# An Antibody Fv Against a P-II Nitrogen Regulatory Protein

The starting design was an antibody Fv modelled against a mostly helical face of a nitrogen regulatory protein of the P-II family.

Target: MEVKAVVRPNKLAALRTALLEVPGFPGMTVTKVEGCSAANRTEKVNIKDELTDYSAKIKIEMICNDEAAQVLMDRIVAICQTGQIGDGIVWCTEVPKAFFIAKSSL

Starting design: VH: QVQLVQSGAEVKKPGSSVKVSCKASGGSVSRSTIHWVRQAPGQGLEWIGRILFKSGSTNYNQKFKGRATITADKSTSTAYMELSSLRSEDTAVYYCARRILGTLPSTLYWGQGTLVTVSS VL: QIQLTQSPSSLSASVGDRVTITCSASSSIALLYWYQQKPGKAPKAWIYYASNLYSGVPSRFSGSGSGTDYTLTISSLQPEDFATYYCQQTYSHPWTFGGGTKVEIK

Folding the sequences together gives this model.
């Protein structure tokens, strides 16, 4: 499993702490990104306003076994949700094979 | 539609074993985790352990390690829980509960329960 | 192992009453669930991530809390709400349940 999420930057510290304790946590890659929520467009009147309303987000990526992926996704939602537009998104995809470079298995 | 169907009620003598079945249907059975939980009459819920259908990997509550054996048959989409060396305090309703990995929110779908009565 | 302590173990209340049930964890958790169980039936999923109602759960139910202290509240008790309520954690193995709170008719 590959687990990905885009979240608010102020949630990263809490995520780092909470995810480290999950059994099977593989480590994570963190990327600084910019995002624009589709819901922010309900009152937009031009393209320029849309382009200037981008906000900073954090993207995290993890590759792990299937059960760990479920716990990680549940934890990400539990920690990052506020109920407000812009909370972000979490998703996963199947990965047929993945290996830690230092080891022969995950 | 997600369904779990358990085997019927059983009456057992002390010292014997019981094997309860749980047939899963609907959704991705291969990505399912089957948990076993029991409830003694008038008492709360107690987690026994779980199995992942895909790998056959198990995890047990230490209280039951050595007496409980959880298995799965992928070809029939059926999980089993066997409890050995039965005692009267093992009298309970035994539930299987299914979680489908990769779904949110994480939701536990319960079987109907199997009453196991241990009496002399 | 994370222990969950529910309080009270039972309570008697009248239709229309506000009911509050507590669940205390022996260590900080983020994945707390509530279940409703009626006699002779399997538990039903009721609340996820401490505060989110599963589909079909009446809006008079609410959940709150974080860390170690969690609360389930019924704002105006109805006849169909007389049941036993359990909290559960899925943060780590073994999964543990609270001892249950039986809500009875006064």
């Amino acid at each position: 499993m590959e687990v990905k999420a885009v979240v608010r930057p102020n949630k990263l510290a809490a995520l780092r702490t909470a995810l480290l304790e999950v059994p099977g946590f593989p480590g994570m890659t963190v990327t600084k990104v910019e995002g624009c929520s589709a819901a922010n467009r309900t009152e937009k009147v031009n393209i320029k306003d849309e382009l200037t309303d981008y906000s900073a987000k954090i993207k995290i990526e993890m590759i792990c076994n299937d059960e760990a992926a479920q716990v990680l996704m549940d934890r990400i939602v539990a920690i990052c949700q506020t109920g407000q537009i812009g909370d972000g998104i979490v998703w996963c995809t199947e990965v047929p094979k993945a290996f830690f470079i230092a080891k022969s298995s995950l | 539609q997600v369904q779990l169907v358990q085997s019927g009620a059983e009456v057992k003598k002390p010292g014997s074993s019981v094997k309860v079945s749980c047939k899963a249907s609907g959704g991705s059975v291969s990505r399912s985790t089957i948990h076993w939980v029991r409830q003694a009459p008038g008492q709360g819920l107690e987690w026994i352990g779980r199995i992942l259908f895909k790998s056959g990997s198990t995890n047990y509550n230490q209280k039951f390690k050595g007496r409980a054996t959880i298995t799965a048959d992928k070809s029939t989409s059926t999980a089993y829980m066997e409890l050995s060396s039965l005692r009267s305090e093992d009298t309970a309703v035994y539930y299987c509960a299914r979680r489908i990995l990769g779904t949110l929110p994480s939701t536990l779908y319960w079987g109907q329960g199997t009453l196991v009565t241990v009496s002399s | 192992q994370i222990q969950l302590t529910q309080s009270p173990s039972s309570l008697s209340a009248s239709v229309g009453d506000r009911v509050t049930i507590t669940c205390s964890a022996s260590s900080s958790i983020a994945l707390l669930y509530w279940y409703q169980q009626k006699p002779g039936k399997a538990p039903k999923a009721w609340i996820y991530y401490a505060s989110n109602l599963y589909s079909g759960v009446p809006s008079r139910f609410s959940g709150s809390g974080s860390g170690t202290d969690y609360t389930l509240t019924i704002s105006s008790l109805q006849p169909e709400d007389f049941a036993t309520y359990y909290c559960q954690q899925t943060y780590s193995h073994p999964w543990t349940f609270g001892g249950g709170t039986k809500v009875e008719i006064k």

All structures and binding outcomes were computed, and none was measured. H: and L: mark the binder's heavy and light chains, unprefixed residues are the target's, and numbering is sequential along each chain.

CDR-H3 lay along Gln70, Met73 and Asp74. Nearby, H:Arg31 formed salt bridges with Asp66 and Glu94, and H:Arg50 with Glu67. The light chain covered the stretch from Asp74 to Gln81 and reached Glu21. This design served as the first lead.

## L:A30Y

L:Ala30 in CDR-L1 rested against Arg75. Taken on its own, L:A30Y appeared to disfavor predicted binding. No reliable pose emerged to explain why, and the mutation was set aside.

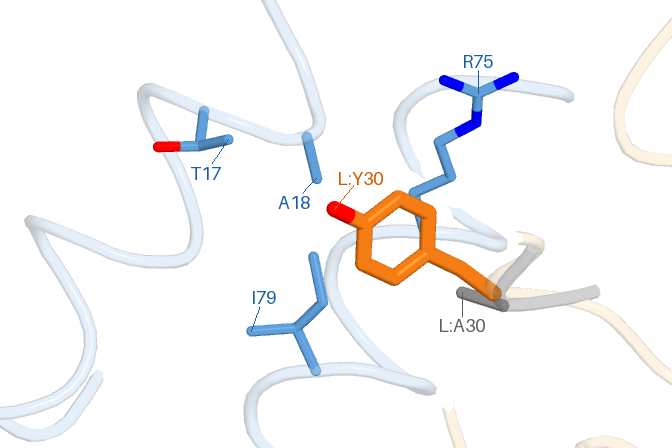
L:A30Y near Ala18, Arg75 and Ile79, with the old side chain gray, the new one orange and target residues blue. Each close-up shows one of several predicted models, with close polar atoms joined by dashes; only those that persist from model to model count as bonds in the text.

## H:T103L and L:N52I

The backbone of H:Thr103 in CDR-H3 hydrogen-bonded to Gln70, and L:Asn52 in CDR-L2 to Gln81. In the H:T103L, L:N52I mutant, predicted binding was far weaker than in the current lead. The complex could not be placed confidently, and neither mutation could be blamed alone.

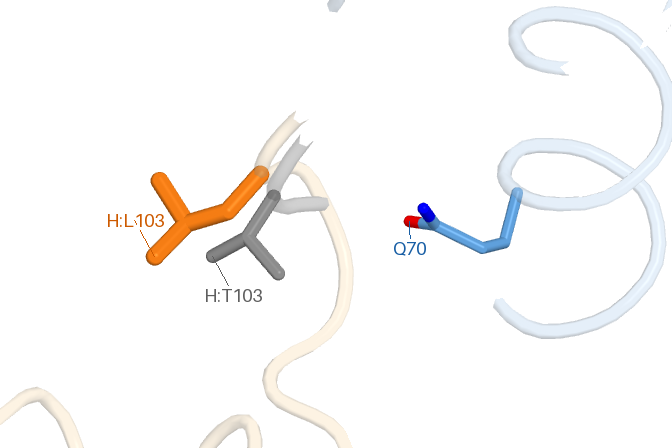
H:T103L beside Gln70.

## L:Y91D

L:Tyr91 in CDR-L3 lay against Glu21 and Arg75, hydrogen-bonding to the former. When L:Y91D was made, the computed outcome was an improvement, and this mutant became the current lead.

The aspartate formed a salt bridge and a backbone hydrogen bond with Arg75. Pairing with that positive charge probably outweighed the loss of contacts with Glu21 and elsewhere.

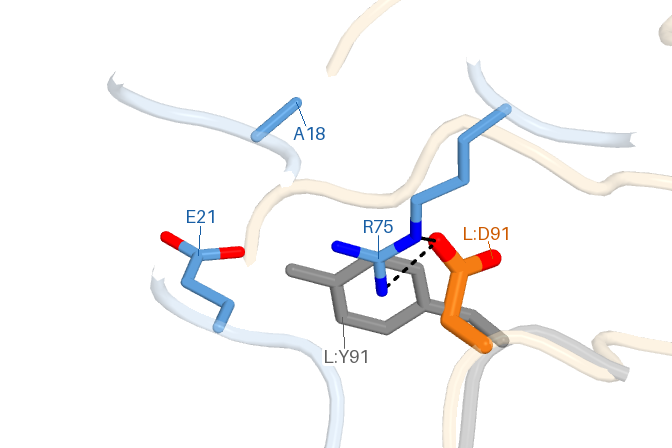
L:Y91D with Ala18, Glu21 and Arg75.

## L:H93Y

L:His93 in CDR-L3 only grazed Glu67. With L:H93Y, the complex was expected to form about as readily, so the lead stood. Tyrosine packed against Glu67 and hydrogen-bonded to it, but H:Ser106 lost a hydrogen bond to Gln70, perhaps cancelling the gain.

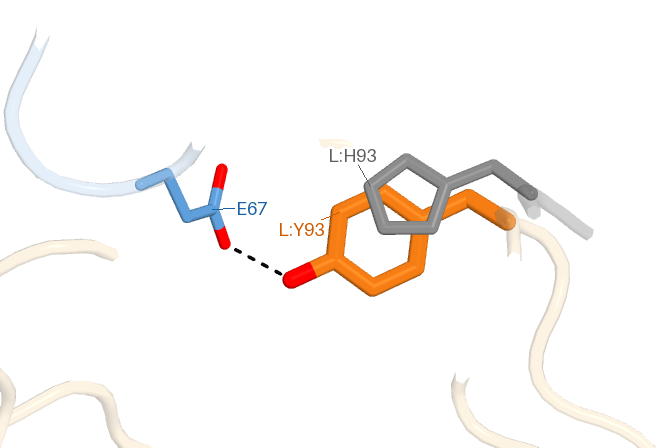
L:H93Y beside Glu67.

## H:L101F

H:Leu101 in CDR-H3 sat against Asp66 and Gln70. Once H:L101F was in the sequence, predicted affinity was lower.

The ring additionally reached Met1, Ala69, Met73 and Cys92, but H:Ser106 lost hydrogen bonds to Gln70 and Asp74, and H:Arg50 lost packing against Glu67. The extra bulk may have shifted the loop, trading useful polar contacts for local packing.

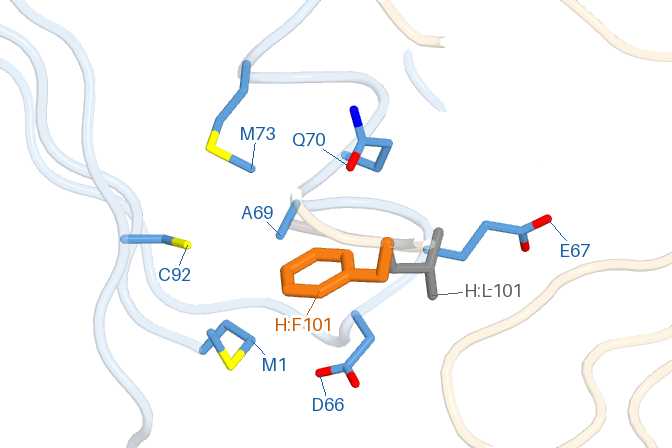
H:L101F among Met1, Asp66, Ala69, Gln70, Met73 and Cys92.

## H:T103Q and H:S106Q

In CDR-H3, H:Thr103 held Gln70 through its backbone, while H:Ser106 hydrogen-bonded to Gln70 and Asp74. Taken together, H:T103Q and H:S106Q appeared to disfavor predicted binding strongly. There was no dependable pose. Longer side chains might not have fitted this close polar network, though their effects were not separated.

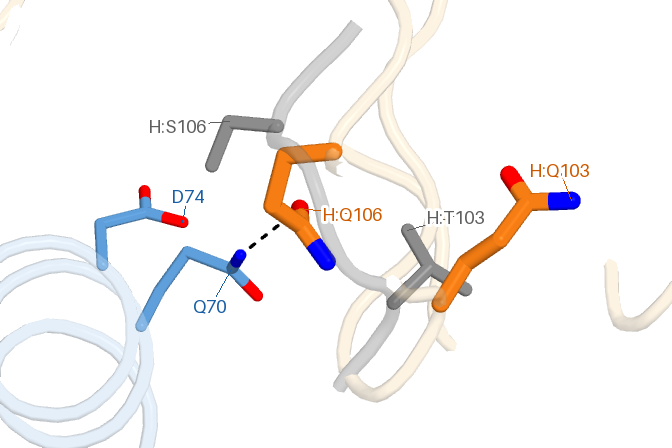
H:T103Q and H:S106Q with Gln70 and Asp74.

## L:N52L

L:Asn52 hydrogen-bonded to Gln81, in a target loop. In the L:N52L mutant, modelled binding was weaker than in the current lead.

Leucine still touched Gln81, but its side chain could not hydrogen-bond, which plausibly explained the decline. H:Ser106 also lost its backbone bond to Asp74, and L:Asp91 its packing against Arg75.

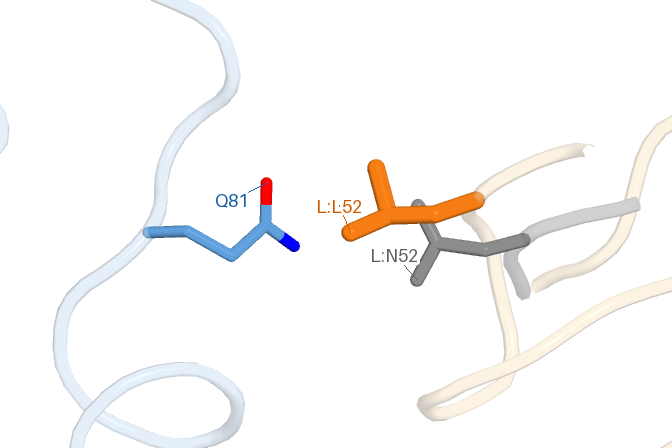
L:N52L beside Gln81.

## H:L101T

H:L101T put a smaller, polar residue where leucine had met Asp66 and Gln70. The predicted outcome for binding was a decline.

Threonine kept only the Asp66 contact, and H:Ser106 lost its bond to Gln70 and its backbone bond to Asp74. Alongside the phenylalanine result, this suggested that leucine's size and shape helped seat the whole loop.

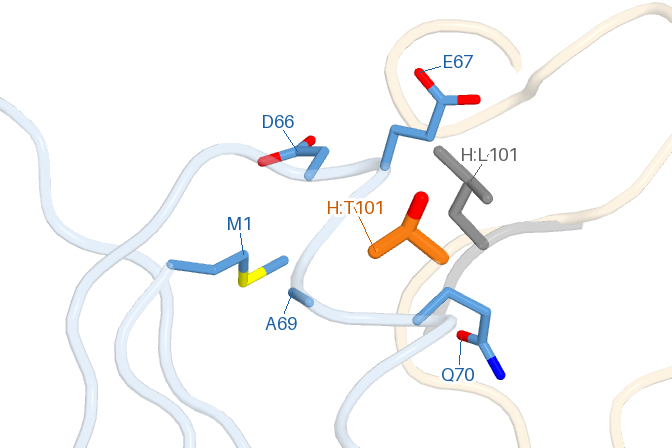
H:L101T near Asp66, Glu67 and Gln70.

## H:L104G

H:Leu104 in CDR-H3 nestled against Met73 and Asp74. After H:L104G, the complex was expected to form far less readily. No trustworthy pose remained, but glycine presumably both removed hydrophobic packing and made the loop floppier.

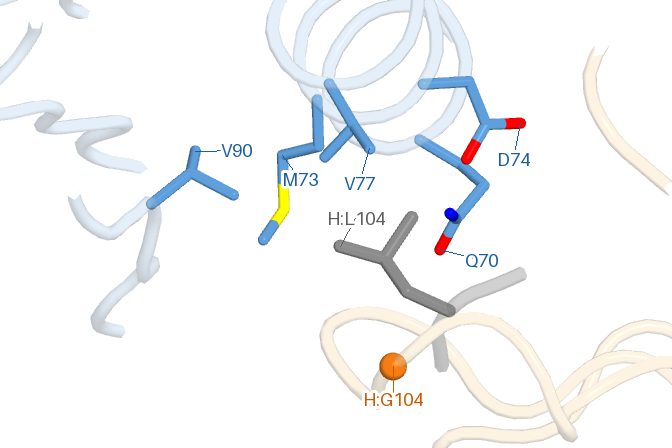
H:L104G with Met73, Asp74, Val77 and Val90.

## H:R50T

H:Arg50 in CDR-H2 lay against Glu67 in a salt bridge. Once H:R50T was in place, computed affinity was essentially unchanged, and arginine was retained. Threonine hardly reached Glu67, so the bridge apparently contributed little, as can happen when water competes for both charges.

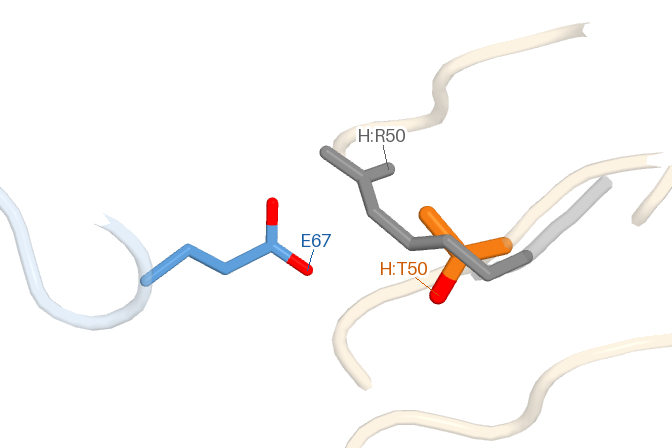
H:R50T beside Glu67.

## L:L31V

L:Leu31 in CDR-L1 contacted Asp74 and Arg75. By itself, L:L31V appeared to favor predicted binding, and it joined L:Y91D in the current lead.

Valine kept both contacts. H:Arg99 regained packing against Gln70 and L:Ala30 against Arg75, while L:Tyr49 gained a backbone hydrogen bond to Gln81. The shorter side chain may have let the light chain settle closer, although H:Leu104 and H:Ser106 gave up some contacts.

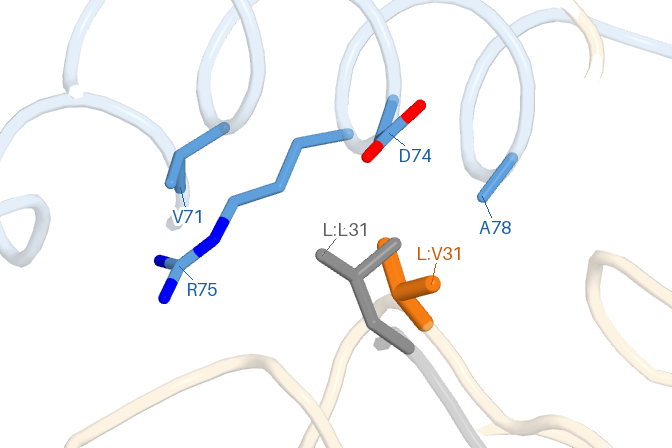
L:L31V among Val71, Asp74, Arg75 and Ala78.

## H:L101T and L:N52V

H:Leu101 now touched Asp66, Glu67 and Gln70, and L:Asn52 still bonded to Gln81. In the H:L101T, L:N52V mutant, predicted binding was far weaker than in the current lead. The pose was unresolved. Threonine had already been unfavorable alone, and removing the amide facing Gln81 may have compounded the loss.

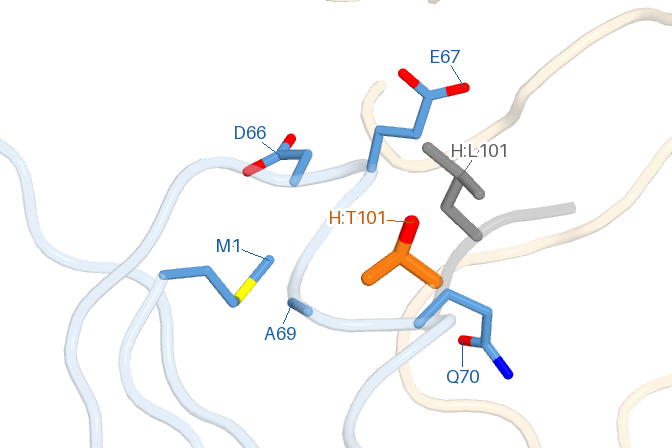
H:L101T with Asp66, Glu67 and Gln70.

## L:A30E and L:Y33V

In CDR-L1, L:Ala30 met Arg75 and Ile79, while L:Tyr33 just brushed Asp74. When L:A30E and L:Y33V were introduced, the computed outcome was a steep decline. Without a credible pose or either single mutant, the cause stayed unclear. Placing an acid near Arg75 evidently did not guarantee a gain.

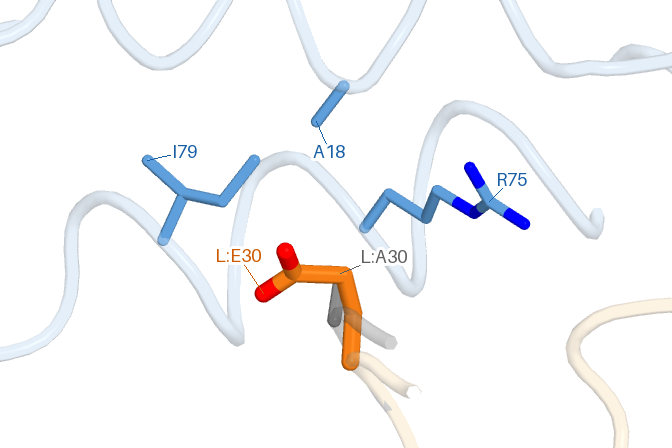
L:A30E near Ala18, Arg75 and Ile79.

## H:R99M and L:A30Y

H:Arg99 in CDR-H3 leaned on Gln70 and formed a salt bridge with Asp74, while L:Ala30 touched Arg75 and Ile79. With H:R99M and L:A30Y, the complex was expected to form more readily, and both entered the current lead.

Tyrosine spread across Ala18, Arg75 and Ile79. Methionine scarcely met Gln70, but H:Ser106 recovered hydrogen bonds to Gln70 and Asp74, and H:Leu104 again packed against Asp74. Since L:A30Y alone had hurt the starting design, its effect may have depended on the other mutations, or H:R99M may have supplied the gain.

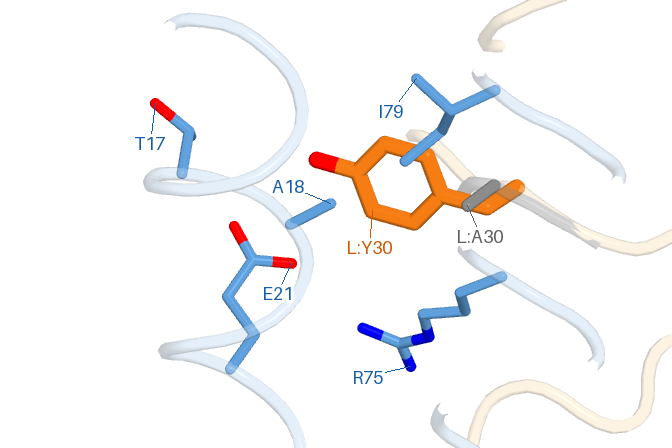
L:A30Y among Ala18, Glu21, Arg75 and Ile79.

## L:Y49N

L:Tyr49 in CDR-L2 hydrogen-bonded to Asp74 and covered Asp74, Val77 and Ala78. Once L:Y49N was in the sequence, predicted affinity was about the same, so tyrosine stayed. Asparagine kept the Ala78 contact and hydrogen-bonded to Gln81, possibly compensating for the missing ring.

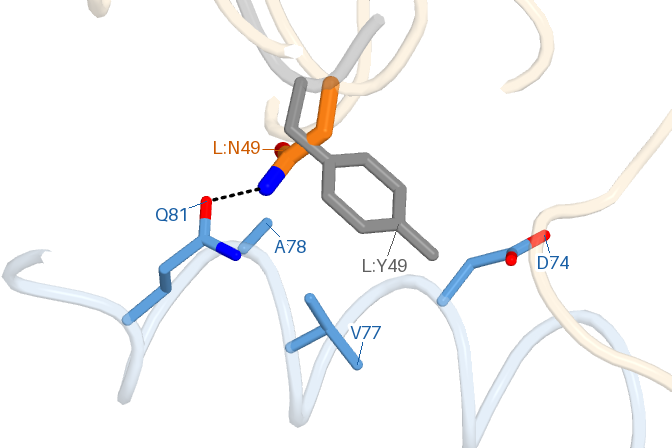
L:Y49N with Asp74, Val77, Ala78 and Gln81.

## The design with L:Y91D, L:L31V, H:R99M and L:A30Y

The best design overall carried these four mutations. Its predicted binding was far better than the start's, and its interface was modelled with moderate confidence.

Final design: VH: QVQLVQSGAEVKKPGSSVKVSCKASGGSVSRSTIHWVRQAPGQGLEWIGRILFKSGSTNYNQKFKGRATITADKSTSTAYMELSSLRSEDTAVYYCARMILGTLPSTLYWGQGTLVTVSS VL: QIQLTQSPSSLSASVGDRVTITCSASSSIYVLYWYQQKPGKAPKAWIYYASNLYSGVPSRFSGSGSGTDYTLTISSLQPEDFATYYCQQTDSHPWTFGGGTKVEIK

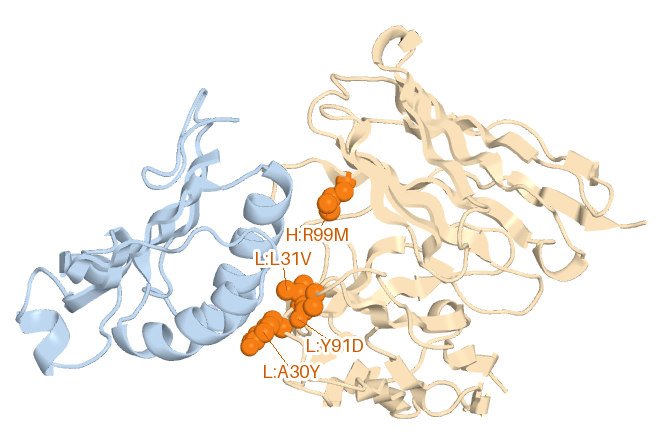
The final complex, with the target pale blue, the binder pale orange and side chains differing from the start as orange spheres.

## What this target wanted

The predictions favored a CDR-H3 seated along Gln70, Met73 and Asp74. That meant leucine at H:101 and H:104, backbone hydrogen bonds from H:Gly102 and H:Thr103, and the small, polar H:Ser106. On the light chain they favored aspartate at L:91 facing Arg75, compact valine at L:31, and a hydrogen-bonding amide at L:52 facing Gln81. Tyrosine at L:30 was favored only in the later design, together with methionine at H:99.

Basic heavy-chain residues faced the acidic Asp66, Glu67 and Glu94, although H:50 tolerated replacement, as did L:49 and L:93. The predictions argued against a bulky ring or a small polar residue at H:101, glycine at H:104, hydrophobic residues at L:52, and the double mutants that altered H:Thr103 or L:Tyr33. Extra contacts at one position were no assurance of better predicted binding when the rest of the interface paid for them.